# Fitting a minibinder to a bacterial L,D-transpeptidase domain

A phenylalanine sits on a strand of our target, a bacterial L,D-TPase catalytic domain-containing protein, with tyrosines and acidic residues nearby. Facing it is a helical minibinder of 91 residues.

Target: MKILIIFYLLLISSISYADNSIDIIVVNKSERILYVVKNDKIIKKYEIALGLNPTGHKKKEGDKKTPEGYYFIDGKNSNSKYFLSLHTSYPNFHDKQVSVKNNVNPGEHIAIHGLPSISILSQHLYSKGVDWTDGCIALNNSDMQELWDLTEEGTQIIIKP

Starting binder: DISDYFEEFLRAYLREGLIDEEEFRRFLEAYKENSKERKKEVNALLKRYQAVAKNPSLSEEEKKREKRKLRMAIDRVYDKMFPPELQRVFQ

Computed backbone of the complex, before any changes:
């Protein structure tokens, strides 16, 4: 049956539209690598920077943490101050429930995006390999352009510790 | 192999001390019990989300409305994939 194949694929591919789109984005926070998966194969690897407080799941606005869990791309913005931006579905339903229980604002607008501008600061941040965001996932601009071109709204993203 | 990224999540949390060995085993077992149908549900919902986003017959307002409904549905299925006890780890 196709169900076992489909499930590997909820995490690694979606066969029905493999001809035109990637299946899933996997962010490995501890490695600082973003993987692009299509047809059960990693087809791209990109170096990334995370939030300034990169360990652990984001719990509230301002904590500088990058989220962990299951999300999807719910918007694409070509008019971003960070070059290009792929908006994630953070906070998901679970994040919102936890935030209400803890009486905190979970934050919003966690995205995968490029660099602020072609400048000495941007090159310094990239060349040092440091985490510098408020919780978003940052790529250099050439990698961000390639990811943008490969990614549609509705693409699944898993962010792993 | 192409086993499951969820096990990788749990192993990372175990390594960081966010869960213990007994919790790791329980959460992994509960996930394996529940995951096949939930993963199928998410994939179907993501396909519908993609279709709405690309549908030329829908206005922008209609797209926003339908995407919001689908986002809520997708998020709820993701939430069901995790055992309730694991949810405290995400706090």
């Amino acid at each position: 049956m196709k169900i076992l194949i489909i499930f590997y694929l909820l995490l690694i591919s979606s066969i029905s539209y493999a001809d035109n789109s990637i299946d899933i984005i996997v962010v490995n926070k501890s490695e600082r690598i973003l993987y692009v998966v299509k047809n059960d194969k990693i087809i791209k690897k990109y170096e990334i920077a995370l939030g300034l407080n990169p360990t652990g799941h984001k719990k509230k606005e301002g904590d500088k943490k990058t989220p962990e869990g299951y999300y999807f791309i719910d918007g694409k913005n070509s008019n971003s101050k960070y070059f290009l931006s792929l908006h994630t579905s953070y906070p998901n339903f679970h994040d919102k429930q936890v935030s209400v229980k803890n009486n905190v604002n979970p934050g919003e607008h966690i995205a995968i995006h490029g660099l602020p501008s072609i400048s000495i600061l941007s090159q310094h941040l990239y060349s040092k390999g440091v985490d510098w965001t408020d919780g978003c996932i940052a790529l250099n601009n050439s990698d961000m352009q390639e990811l943008w071109d490969l990614t549609e709204e509705g693409t699944q993203i898993i962010i792993k510790p | 192999d192409i086993s499951d990224y969820f096990e990788e999540f749990l192993r990372a949390y175990l390594r960081e001390g966010l869960i213990d060995e007994e919790e790791f085993r329980r959460f992994l077992e509960a996930y394996k019990e529940n995951s096949k149908e939930r993963k199928k549900e998410v994939n179907a919902l993501l396909k519908r989300y993609q279709a709405v986003a690309k549908n030329p017959s829908l206005s922008e307002e209609e797209k926003k409305r339908e995407k919001r409904k689908l986002r809520m549905a997708i998020d709820r299925v993701y939430d069901k994939m995790f055992p309730p006890e694991l949810q405290r780890v995400f706090q």

All structures and effects on binding here are computed, not measured. Mutations are always in the binder, and each mutant is compared with the parent sequence, the best design so far.

## 1. Y5L, V42L and R71K

What verdict would you give Y5L, V42L and R71K?

Result: Unfavourable; predicted binding goes down. In the parent, Y5 in helix 1 covers target V26 and I158, V42 in helix 2 grazes target Q156, and R71 in helix 3 forms a salt bridge with target D74. The mutant has no reliable pose, so we cannot apportion blame.

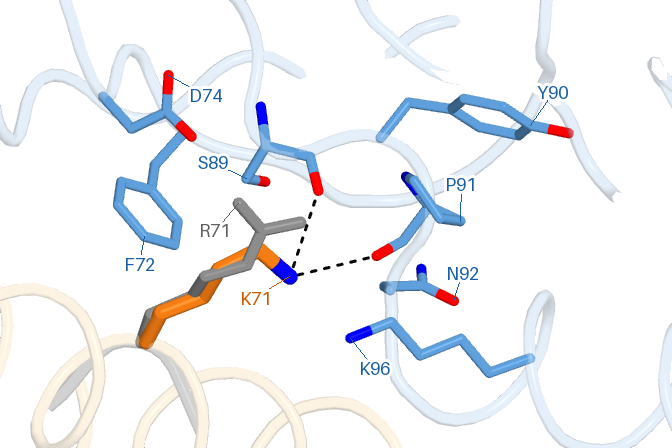
R71K near target F72, D74 and S89, with the old side chain gray, the new orange and target residues blue. These views use one predicted model apiece and draw its polar contacts as dashes; the text counts only contacts that most of the models share.

## 2. K47R, Y49F and Q87L

After K47R, Y49F and Q87L, does the binder bind more or less avidly?

Result: More avidly, the prediction suggests. In helix 2, F49 gives up tyrosine's hydrogen bond to the target D74 backbone but keeps its ring against target F72. L87 in helix 4 still meets target H94, and position 47 makes no lasting contact. Binder Q91 also gains a hydrogen bond to target K101. No mutation can claim sole credit, and all three enter the parent sequence.

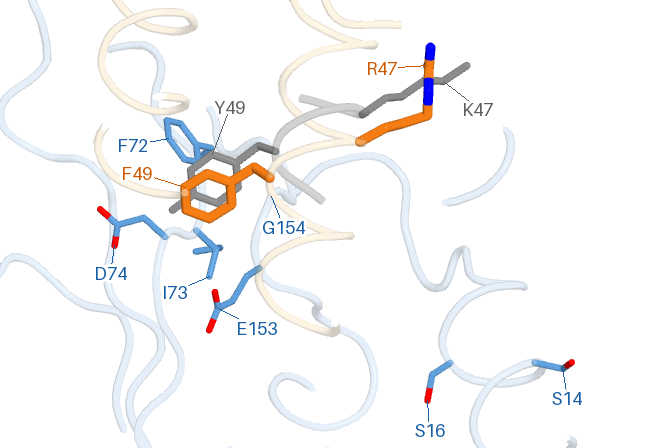
Y49F and K47R with target F72, D74 and E153.

## 3. D1S and Y78F

Are D1S and Y78F likely to strengthen binding?

Result: No, they are predicted to be about neutral. Position 1 skims target D40 either way. In helix 3, F78 lacks the hydroxyl that bonded to target Q156, so that bond seems dispensable here. The parent stays.

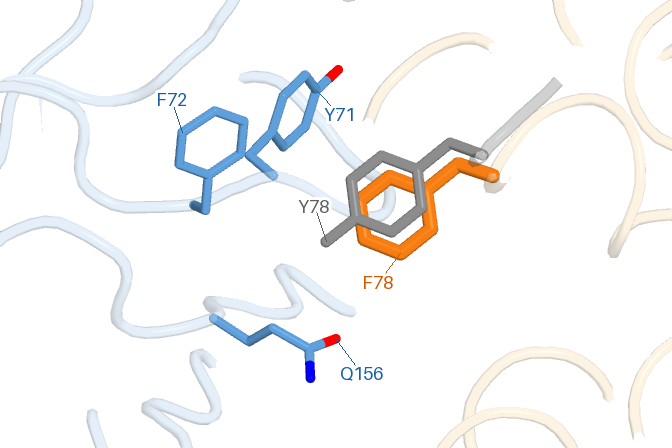
Y78F beside target Y71, F72 and Q156.

## 4. Y5I, F49M and L87F

Will Y5I, F49M and L87F let the binder engage more strongly?

Result: No, far less strongly in the model, with no dependable pose. Y5 lay across target I24, V26 and I158, F49 against target F72, and L87 against target H94. Losing broad rings at 5 and 49 may leave those surfaces poorly covered.

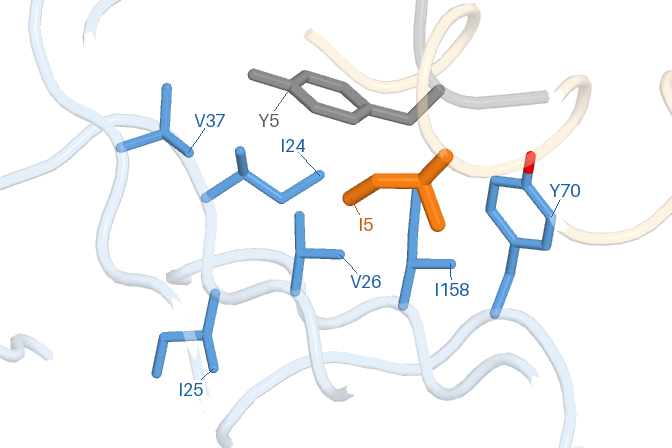
Y5I laid onto the parent's pose, near target I24, V26 and I158.

## 5. N55D, F82L and Q91D

Good or bad for binding: N55D, F82L and Q91D?

Result: Very bad, by prediction, and the pose becomes uncertain. All three are loop positions. N55 had no lasting contact, F82 rested against target Y70, and Q91 bonded to target K101. Shortening the latter two side chains may put their partners out of reach.

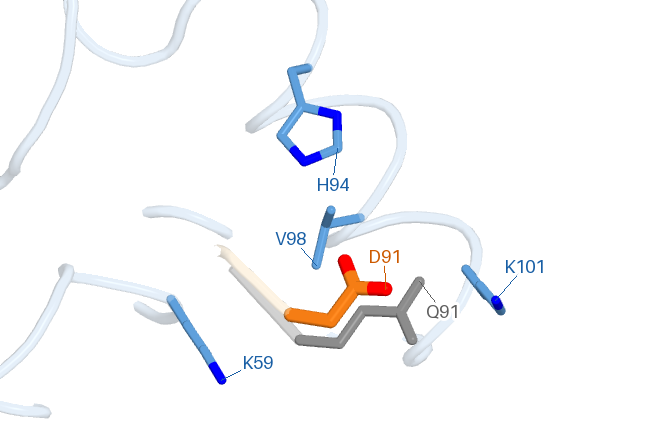
Q91D near target K59, V98 and K101.

## 6. I2S and R71K

Are I2S and R71K a help, a hindrance or neither?

Result: A predicted hindrance. Small, polar S2 loses isoleucine's contacts with target Y70 and Q156 at the start of helix 1. K71 keeps its hydrogen bonds to the backbone of target S89 and P91 but loses the salt bridge to target D74. Either loss could matter.

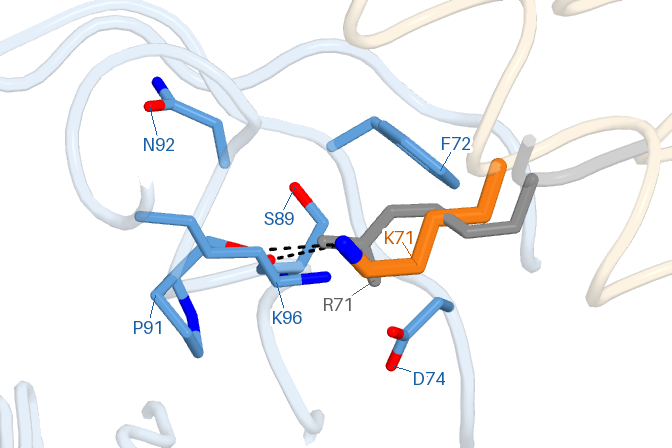
R71K among target F72, D74, S89 and P91.

## 7. F6W and D75Q

How would you judge F6W with D75Q?

Result: Strongly unfavourable; computed binding falls and no pose is trustworthy. F6 in helix 1 sat against target Y70, and D75 in helix 3 against target F93. Both replacements are larger, so crowding is plausible.

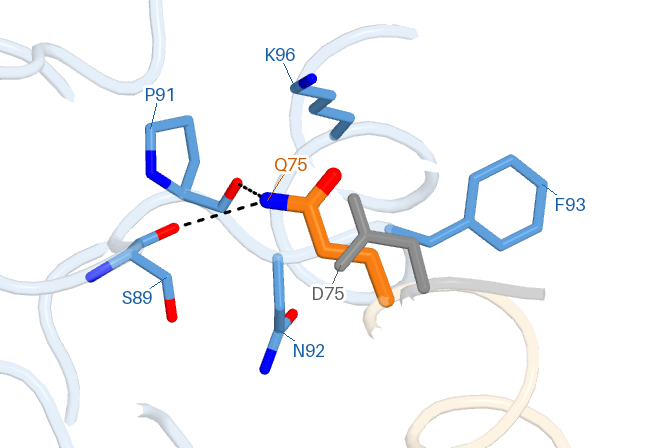
D75Q near target N92, F93 and K96.

## 8. D1S and Q50H

With D1S and Q50H, is binding more or less avid?

Result: More avid, as modelled. H50 in helix 2 stays against target E152 and adds a hydrogen bond to the target E153 backbone, something its ring NH is suited to donate. S1 loses a marginal contact with target D40. Since D1S also appeared in neutral mutant 3, histidine is the likelier contributor. Both join the parent sequence.

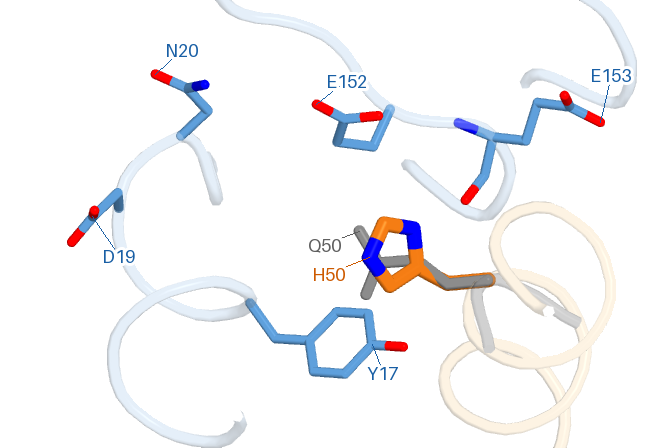
Q50H beside target E152 and E153.

## 9. Y78F and F90S

Is Y78F with F90S likely to strengthen binding?

Result: No, it is predicted to weaken it greatly, leaving no credible pose. Y78 bonded to target Q156, and F90 in helix 4 leaned on target H57. Y78F was tolerated in mutant 3, so suspicion falls on replacing the ring at 90 with little serine.

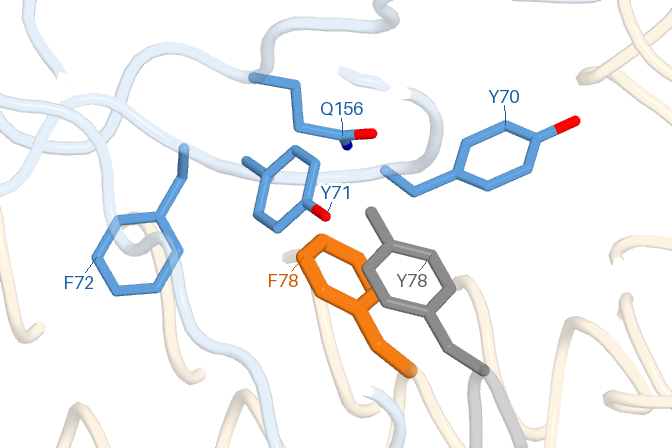
Y78F near target Y70, Y71 and Q156.

## 10. I2V and R71M

Will I2V and R71M give stronger engagement?

Result: No, predicted engagement is much weaker and the pose unresolved. In this parent I2 touches target D23. Methionine at 71 could still lie along target F72, but it has neither arginine's charge nor its side-chain hydrogen-bond donors, which may explain the drop.

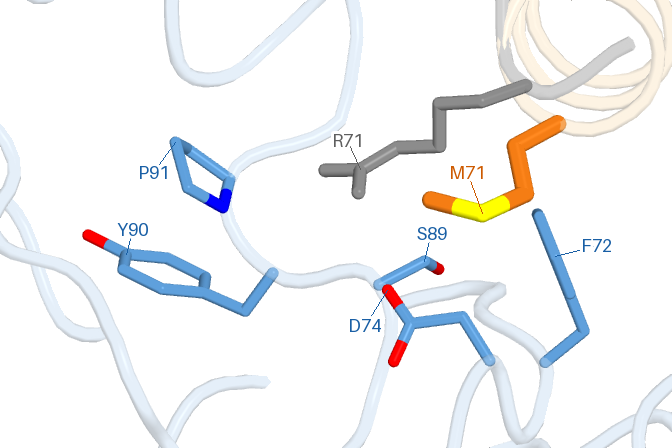
R71M near target F72, D74 and S89.

## 11. E8N and Y31T

Are E8N and Y31T good or bad for binding?

Result: Very bad in the computation, with no settled pose. Neutral asparagine cannot replace the salt bridge from E8 in helix 1 to target K160. Y31 in helix 2 had no lasting target contact, though threonine there might disturb the binder's own fold.

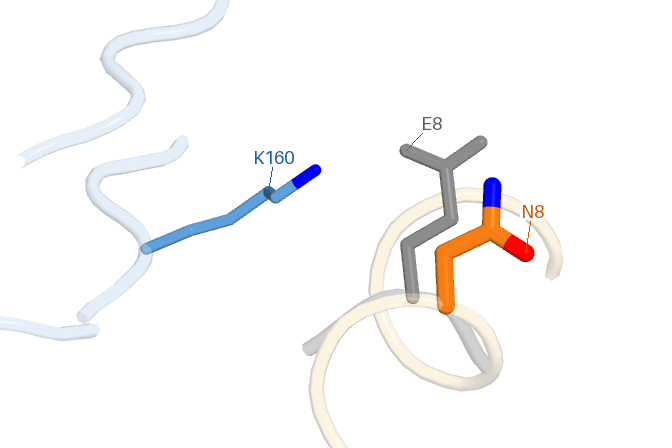
E8N laid onto the parent's pose, beside target K160.

## 12. A53R, K67M and D75R

Help, hindrance or neither: A53R, K67M and D75R?

Result: A large predicted hindrance; the binder cannot be placed reliably. A53 in helix 2 nestled against target E153, with which K67 in helix 3 formed a salt bridge, and D75 touched target N92. Methionine cannot make that bridge, and the arginines may be too bulky.

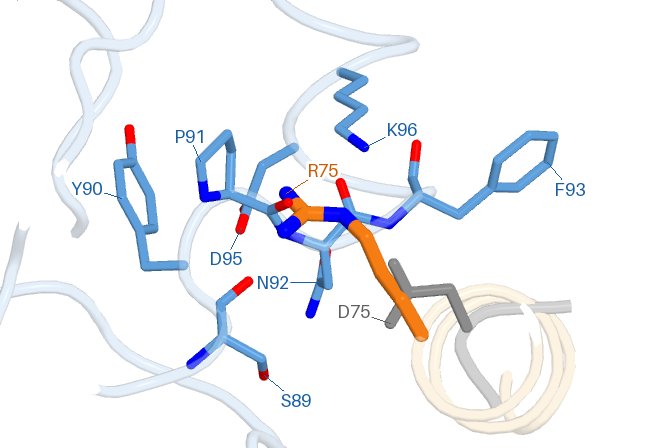
D75R laid onto the parent's pose, near target N92, F93 and K96.

## 13. E16K and F82Y

What is your verdict on E16K and F82Y?

Result: Strongly unfavourable; predicted binding drops. Yet K16 in helix 1 makes fuller contact with target P161 than glutamate did, and Y82 stays against target Y70 while adding a hydrogen bond to its backbone. The contacts do not explain this outcome.

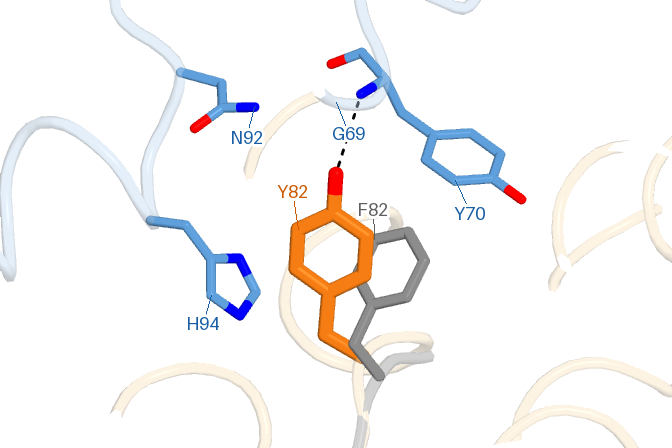
F82Y near target G69, Y70 and H94.

## 14. I2S, H50Q and Q91D

After I2S, H50Q and Q91D, should we expect more or less avid binding?

Result: Less avid, the model suggests. S2 loses contact with target D23. Q50 bonds to target E152 instead of the E153 backbone. D91 leaves target V98 and K101 and only brushes target K59. An opposite charge evidently does not guarantee a salt bridge to a nearby lysine.

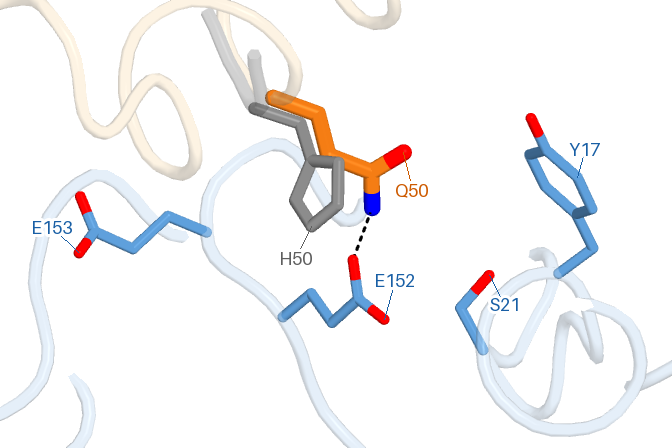
H50Q beside target E152 and E153.

## 15. A12L, Y13K and I74T

Are A12L, Y13K and I74T likely to tighten binding?

Result: No, they are predicted to loosen it greatly, and no pose is convincing. A12 and Y13 in helix 1 met target P161, with Y13 also bonding to target E68. Binder I74 in helix 3 touched target F72. Leucine may crowd the proline, while lysine and threonine offer poorer nonpolar cover.

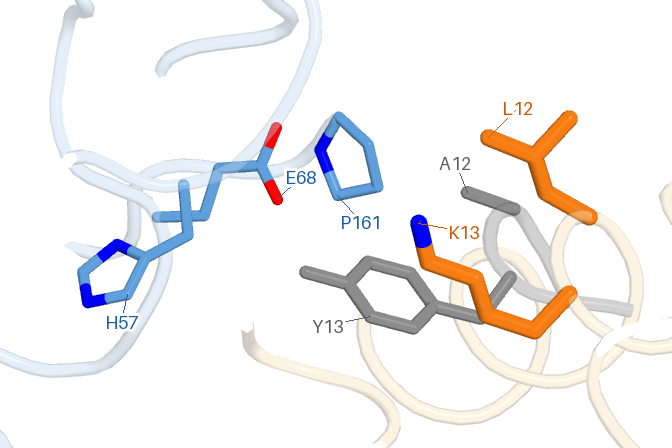
Y13K and A12L laid onto the parent's pose, near target E68 and P161.

## 16. E8H and F9Y

Will E8H and F9Y let the binder grip more strongly?

Result: No, far less strongly by prediction, with the pose in doubt. Histidine removes the negative charge that paired with target K160. F9 in helix 1 fitted against target G69 and K160, where an added hydroxyl may lack room.

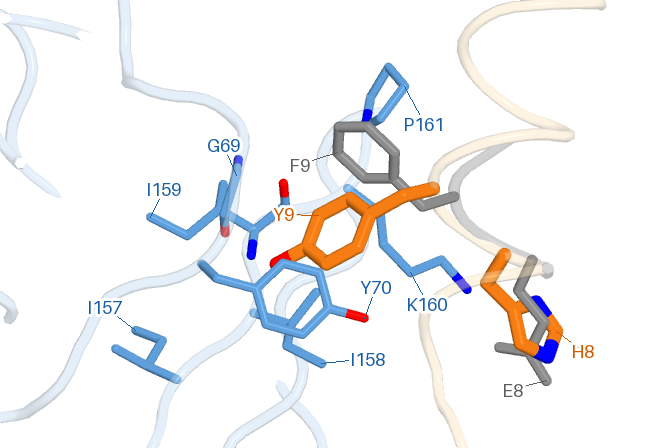
F9Y and E8H laid onto the parent's pose, near target G69, K160 and P161.

## 17. Y31W and R71K

Good or bad for binding: Y31W with R71K?

Result: Very good, as predicted by the model. W31 reaches target Y70, where tyrosine made no lasting contact. K71 again loses the target D74 salt bridge but retains target F72 and the backbone bonds to target S89 and P91. R71K also featured in weaker mutants 1 and 6, so the larger ring probably drives the gain, though it is never tested alone. Both enter the parent sequence.

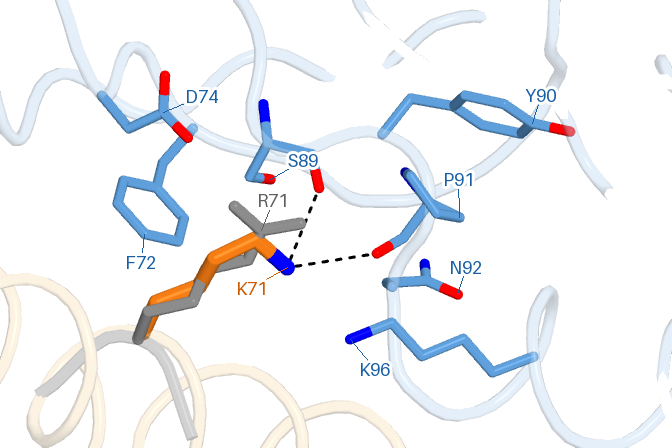
R71K near target F72, D74, S89 and P91.

## 18. N43F and L46I

Would you call N43F and L46I a help, a hindrance or neither?

Result: A large hindrance in the prediction, without a secure pose. In helix 2, N43 grazed target Q156, while L46 fitted against target F72, G154 and Q156. A bulky ring, or isoleucine's branch close to the backbone, could spoil that fit.

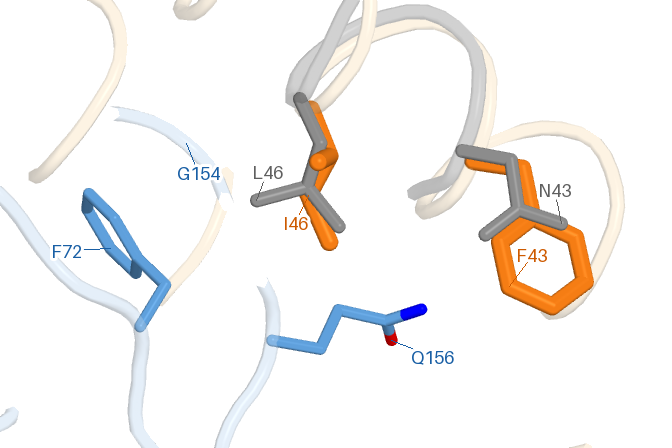
L46I and N43F near target F72, G154 and Q156.

## What does this target want?

The best design is mutant 17, carrying D1S, Y31W, K47R, Y49F, Q50H, R71K and Q87L. Its modelled interface is confident, and its predicted binding is far better than the starting binder's.

Final binder: SISDYFEEFLRAYLREGLIDEEEFRRFLEAWKENSKERKKEVNALLRRFHAVAKNPSLSEEEKKREKRKLKMAIDRVYDKMFPPELLRVFQ

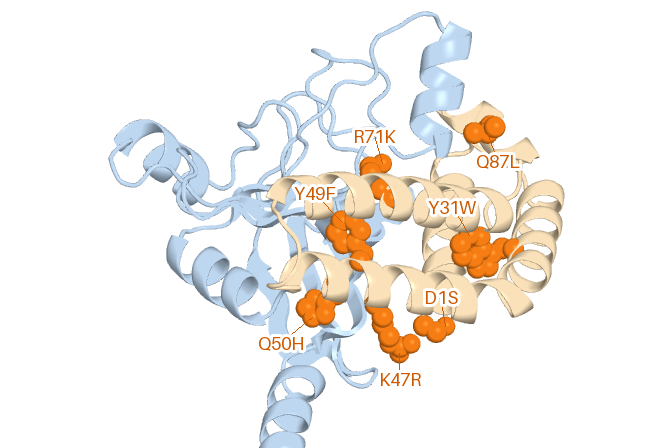
The final complex, with the target pale blue, the binder pale orange and side chains that differ from the start as orange spheres.

Because mutations came in groups, advice on single positions is inference. The predictions favor nonpolar cover for the target's strands: binder L46, F49 and I74 around target F72; I2, F6, W31 and the ring at 78 around target Y70; and Y5 over target I24, V26 and I158. Binder F9, small A12 and Y13 meet target P161, while F82, L87 and F90 gather at target H94.

Among polar contacts, they favor an acid at binder position 8 for target K160, a base at 67 and histidine at 50 for target E153, and glutamine at 91 near target K101. Position 71 appears to need a long hydrogen-bond donor for the backbone of target S89 and P91, although its salt bridge can be spared.

The predictions argue against shrinking the side chains at 2, 5 and 90, removing the charges at 8, 67 and 71, enlarging those at 12, 53 and 75, or replacing F82. An extra hydrogen bond is no assurance of better predicted binding.